# A nanobody against a helical face of a DED protein

A phenylalanine, set on a helix among lysine and arginine side chains, marked the centre of this site. The target was a DED domain-containing protein from Adineta ricciae, possibly just one domain of it, and the binder was a nanobody. Every structure and binding outcome here was predicted computationally, and none was measured in an experiment.

Target sequence: MDPHDLRAAILKIQDHLSDNDRKRLHFFLGRDVPRRIRHDPTLVGTINLIESFLDQDKINEQDVSLLTNAFEKVQCIDAMRILREHMKQVQKNGHT

Starting nanobody: EVQLVESGGGLVQAGGSLRLSCVASGITVSDNRLAWYRQPPGNERDWVATILDDDPFYADSVKGRFTVSRDNAKNTLYLQMNSLEPEDTATYYCWDNDNGIWGQGTLVTVSS

Backbone model:
Amino acid sequence: MDPHDLRAAILKIQDHLSDNDRKRLHFFLGRDVPRRIRHDPTLVGTINLIESFLDQDKINEQDVSLLTNAFEKVQCIDAMRILREHMKQVQKNGHT
Amino acid sequence: EVQLVESGGGLVQAGGSLRLSCVASGITVSDNRLAWYRQPPGNERDWVATILDDDPFYADSVKGRFTVSRDNAKNTLYLQMNSLEPEDTATYYCWDNDNGIWGQGTLVTVSS
């Protein structure tokens, strides 16, 4: 699985997150990252949060449930949908 | 040492109100992200409310009935609970999200 494809989906998601969405995401997910990232709910800060989870292997191309569960809790339905559609494509291509 | 001490729980009839307090020491409530959680009998702890950058956020089940606030001078986080329902019966906990510290909890029982 190519992690660069997952990173492309993560970048697309950024257009669908409001400032308040980022604040809540950093609250629910931020315990597992450095305080500087936890307290920086900007576009760059949210990218750094998700990159930290990739580096820790808490998310990967086979399992993004940490992110989709968080998006559901903060009602970021568009971001959740984008990530789920990406995972459907990964499952289809994995057959070939 | 970081300590969180909840108070204000008790027995109240449905439709009633309670105000919970969480007094913090070893941290300041304005510099740390504190939250209210609750644990209904026999269930897991669920998030209820938090304040982030002076903006309150609520679980869907309590929106419009509960209000979270803080008093920086008293170093205290509050939860005003109105229109209480029996389903709100739980032990309510204060949580310091930055340090991973729970308070001891305060029991709220809502009778019909």

Residues were numbered sequentially along each chain, without an antibody scheme. In the starting model, that phenylalanine, target Phe27, lay against binder Arg33, Ala35, Trp47, Thr50, Leu52 and Asn97. Around it, binder Asp55 formed a salt bridge with target Lys23, and binder Asp98 paired with target Arg35 and Arg38.

## The CDR2 and CDR3 flanks

Trial 1 made the edit Phe57Tyr in CDR2, and predicted affinity fell steeply. The phenylalanine had rested on target Asn20 and Arg24, whereas the variant could not be placed reliably. The added hydroxyl may have lacked room or a hydrogen-bond partner.

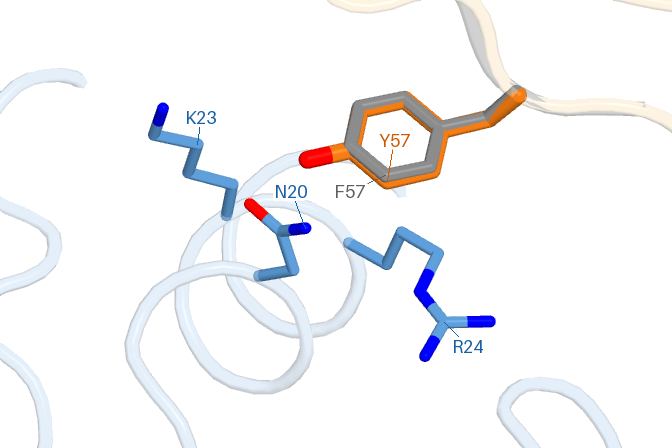
Phe57Tyr is laid onto the earlier pose, with the old side chain gray, the new one orange, and target Asn20, Lys23 and Arg24 blue. Dashes in these pictures mark polar contacts in a single prediction; some don't hold up in repeat predictions, and the text doesn't count them.

In trial 2, Gly100Gln in CDR3 scored far below the starting design. The glycine had only grazed target Arg31, so its contacts did not explain why the pose became uncertain. Perhaps the loop needed a backbone shape that glycine adopts easily.

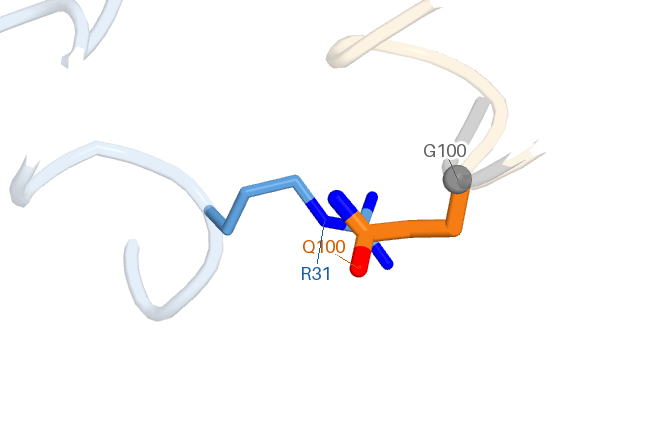
Gly100Gln is overlaid on the earlier pose beside target Arg31.

With Asp98Asn, trial 3, computed binding went down sharply. This CDR3 aspartate had made salt bridges to target Arg35 and Arg38, a hydrogen bond to His39 and a backbone hydrogen bond to Arg31. Asparagine, similar in size but neutral, gave no dependable pose, suggesting that the charge mattered.

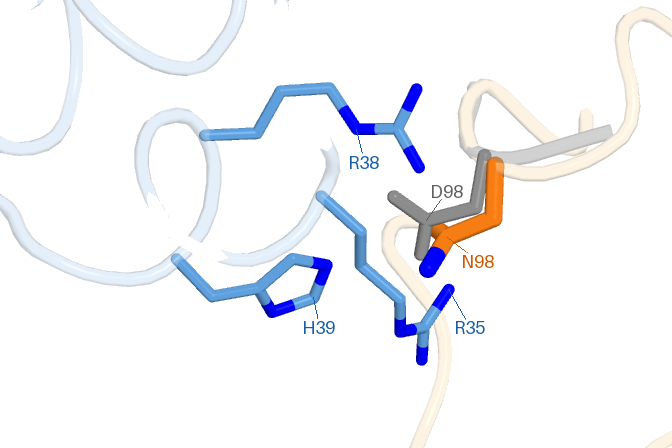
Asp98Asn is shown on the earlier pose with target Arg35, Arg38 and His39.

Trial 4, Phe57Ile, scored below the starting design, which remained the incumbent. No trustworthy arrangement replaced the ring's packing against target Asn20 and Arg24. Isoleucine branches close to the backbone and may have fitted that surface awkwardly.

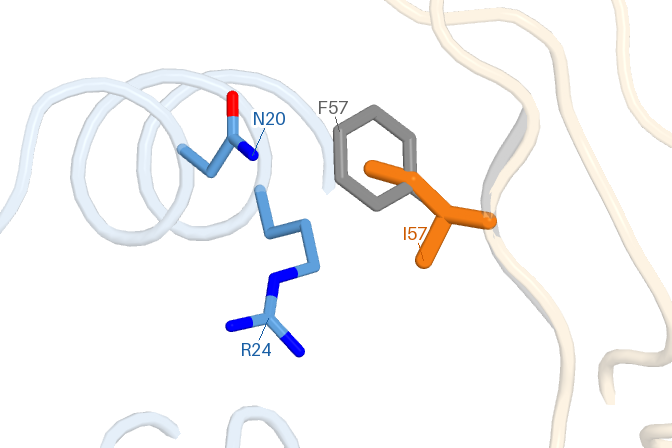
Phe57Ile is set on the earlier pose near target Asn20 and Arg24.

## CDR1 and CDR3 at the arginine cluster

Trial 5 introduced Arg33Ile in CDR1, and predicted affinity rose greatly, making this the incumbent. The arginine had hydrogen-bonded to the backbone of target His26 and Arg38 and leaned on Phe27 and His39, but it had also held a positive charge near Arg38. Isoleucine gave up those hydrogen bonds and nestled against Phe27, Arg38 and His39. Binder Tyr37 also gained packing with target Phe27, as did binder Asp98 with target His39. Less repulsion and a better nonpolar fit plausibly outweighed the lost bonds.

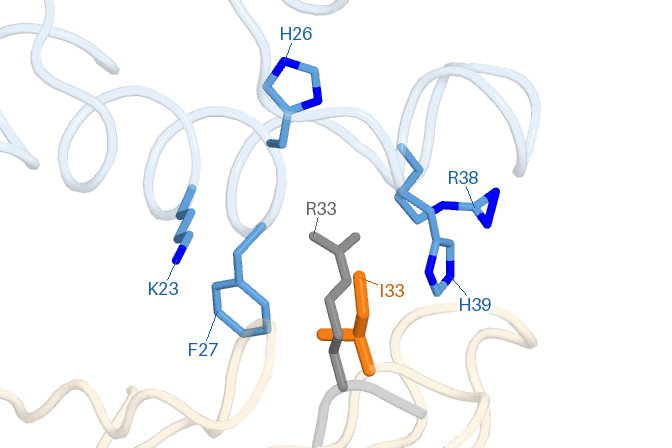
Arg33Ile appears among target Lys23, His26, Phe27, Arg38 and His39.

In trial 6, Asn99Glu in CDR3 sent computed binding up, and Arg33Ile/Asn99Glu became the incumbent. Both the old and new residues merely brushed target Arg31, so direct contact offered no explanation. An extra negative charge may have suited the basic surface at longer range. Packing also shifted in CDR2: binder Asp55 settled against target Lys23 as binder Asp53 left it, binder Phe57 exchanged target Asn20 for Phe27, and binder Leu52 lost that same ring.

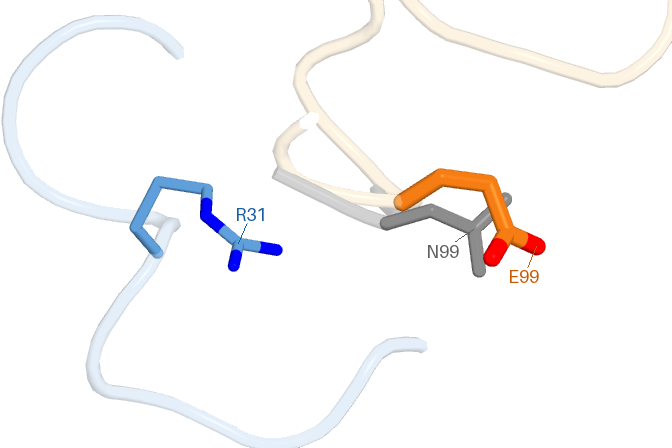
Asn99Glu is drawn beside target Arg31.

Ile33His, in trial 7, left predicted affinity about level and was not kept. Histidine still lay against target Phe27 and His39, trading packing on Arg38 for a hydrogen bond to His39. Elsewhere, binder Tyr37 and Phe57 lost target Phe27 while binder Leu52 regained it, among other shifts. The gains and losses apparently balanced.

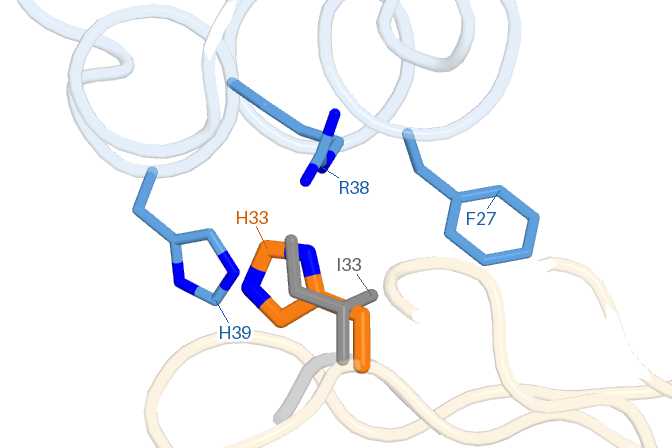
Ile33His is shown with target Phe27, Arg38 and His39.

Trial 8 made Asn97Ser in CDR3, and computed binding went far down. The asparagine had hydrogen-bonded to the backbone of target Phe27, used its own backbone to bond to Arg31, and packed against both. Serine only skimmed target Arg38, and neighbouring binder Asp98 lost its backbone bond to Arg31. The shorter side chain probably could not reach far enough to hold the loop in place.

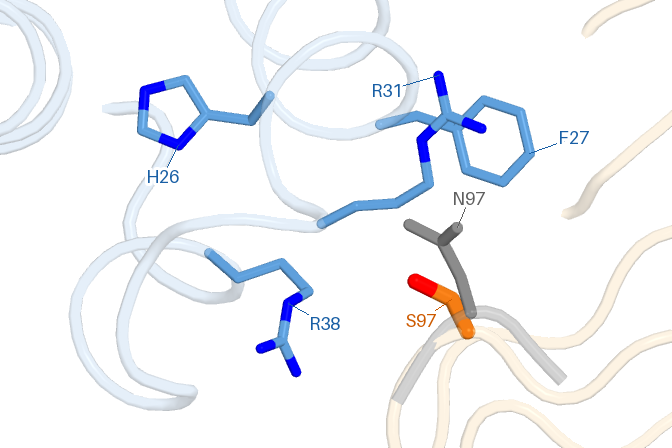
Asn97Ser appears with target His26, Phe27, Arg31 and Arg38.

Trial 9 repeated Asp98Asn on the newer incumbent, and predicted affinity again fell heavily. The network with target Arg31, Arg35, Arg38 and His39 gave way to an uncertain pose. The adjacent binder Glu99 seemingly could not substitute for a charge placed directly against the arginines.

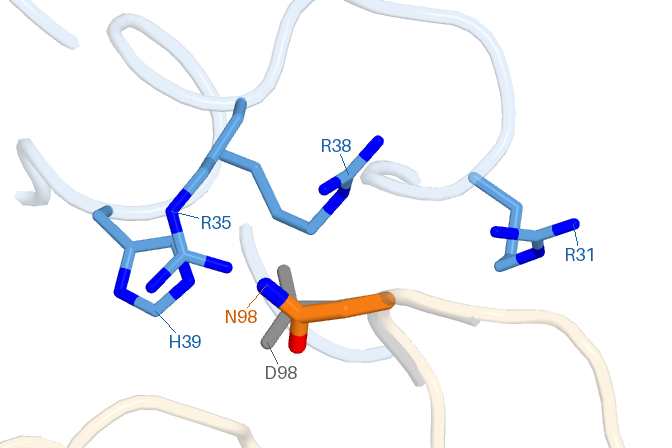
Asp98Asn is laid onto the earlier pose with target Arg31, Arg35, Arg38 and His39.

In trial 10, Asp98Tyr scored far below the incumbent. It too yielded no reliable complex. Tyrosine can stack with arginine, but it could not supply the aspartate's salt bridges, and its bulk may have added to the cost.

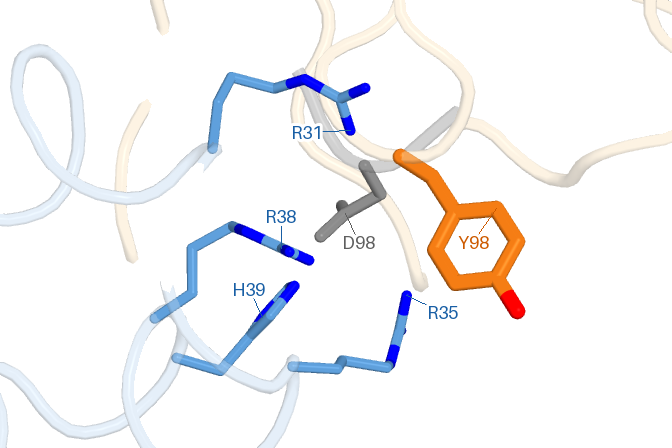
Asp98Tyr is overlaid on the earlier pose near target Arg31, Arg35, Arg38 and His39.

With Ile33Leu in trial 11, computed binding went down. Leucine kept contact with target Phe27 and Arg38 but lost His39. Because the two side chains are isomers, the difference pointed to shape more than to hydrophobicity.

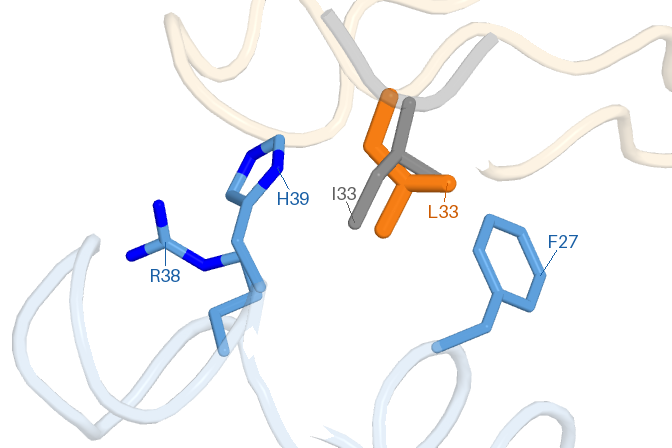
Ile33Leu is drawn with target Phe27, Arg38 and His39.

Trial 12, Ile33Arg, restored the original residue, and predicted affinity fell. Arginine touched target Phe27 and His39 but lacked isoleucine's packing against Arg38. Binder Tyr37 and Thr50 also came away from target Phe27, and binder Asp55 lost packing with target Lys23. A long, positive side chain again seemed ill suited to this basic corner.

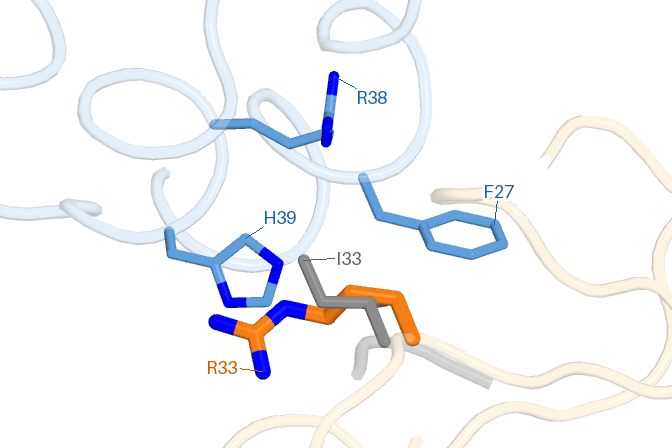
Ile33Arg appears beside target Phe27, Arg38 and His39.

Glu99Asp, in trial 13, scored about even with the incumbent, which stayed. Either acid made only glancing contact with target Arg31, although binder Trp95 lost its packing on that arginine. The result was consistent with charge mattering more than reach at binder position 99.

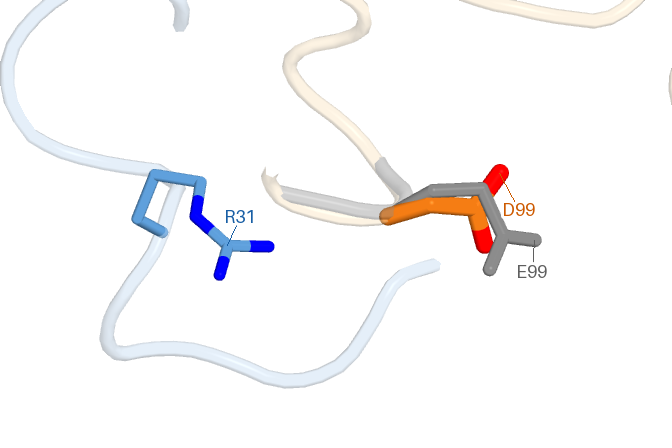
Glu99Asp is shown next to target Arg31.

## Along the helix bearing target Lys23 and Phe27

Trial 14 placed Asp55Lys in CDR2, and computed binding went down steeply. The aspartate had both packed and paired with target Lys23, while the variant found no convincing pose. Reversing the charge presumably turned attraction into repulsion.

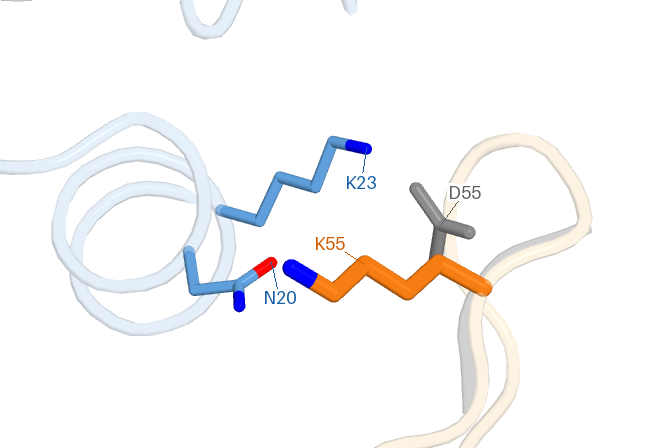
Asp55Lys is set on the earlier pose with target Asn20 and Lys23.

After Trp95Gln, the CDR3 edit of trial 15, predicted affinity fell a long way. Tryptophan had lain against target Phe27 and Arg31, whereas glutamine scarcely reached Phe27. A broad indole ring suits both aromatic and arginine neighbours, and a small amide probably could not replace that surface.

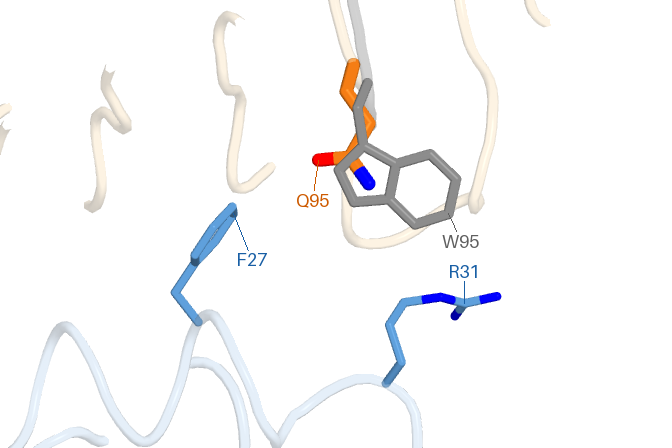
Trp95Gln is drawn with target Phe27 and Arg31.

Trial 16, Tyr58Phe in CDR2, left computed binding essentially unchanged and was not carried forward. Tyrosine had made marginal contact with target Arg24, and phenylalanine formed a backbone hydrogen bond to it. Such a bond needs no particular side chain, and the hydroxyl appeared dispensable.

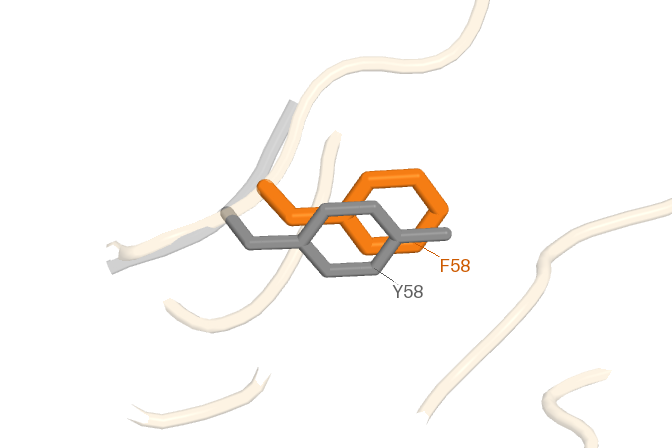
Tyr58Phe is shown with no target residue near enough to draw.

In trial 17, Phe57Leu scored roughly level with the incumbent and did not replace it. Leucine kept the packing with target Lys23 and Arg24 but lost Phe27, while binder Leu52 gained target His26 and Phe27, perhaps in compensation. An aromatic ring thus seemed optional, although tyrosine and isoleucine had been tried only in the starting design, which limited the comparison.

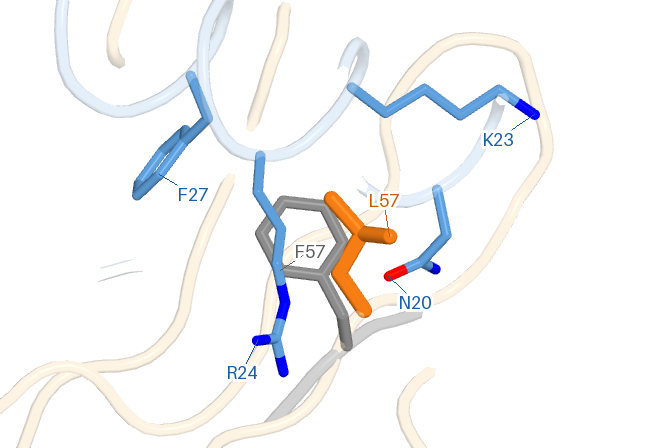
Phe57Leu appears with target Asn20, Lys23, Arg24 and Phe27.

## The whole interface

The best design was Arg33Ile/Asn99Glu. It scored far above the start, and its interface was predicted with moderate confidence.

Final nanobody: EVQLVESGGGLVQAGGSLRLSCVASGITVSDNILAWYRQPPGNERDWVATILDDDPFYADSVKGRFTVSRDNAKNTLYLQMNSLEPEDTATYYCWDNDEGIWGQGTLVTVSS

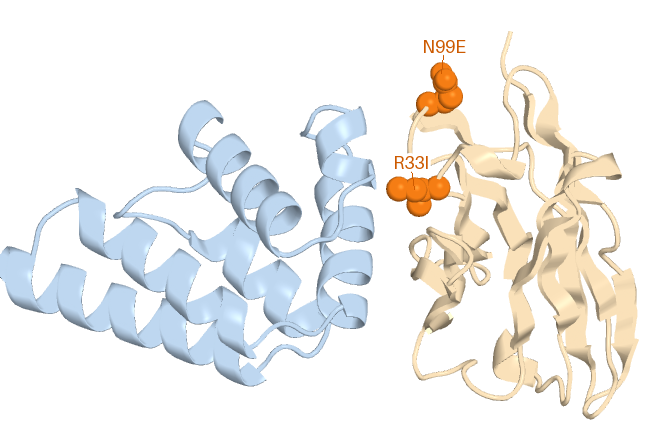
The whole final complex shows the target in pale blue and the binder in pale orange, with the Arg33Ile/Asn99Glu side chains as orange spheres.

The predictions favored a binder that enclosed target Phe27 in largely nonpolar side chains and met the surrounding positive charges with acids. Binder Trp95 supplied a large ring to that enclosure, alongside the unedited Ala35, Tyr37, Trp47 and Thr50, while Asn97 offered an amide that reached the target backbone. Binder Asp55 and Asp98 provided the salt bridges, and either acid served at position 99.

At binder position 33, the predictions preferred isoleucine or histidine to leucine or arginine. At 57, they accepted phenylalanine or leucine and disfavored isoleucine and especially tyrosine. For predicted affinity, the other changes to avoid were reversing the charge at 55, removing it at 98, shrinking the side chain at 95 or 97, and replacing Gly100 with glutamine.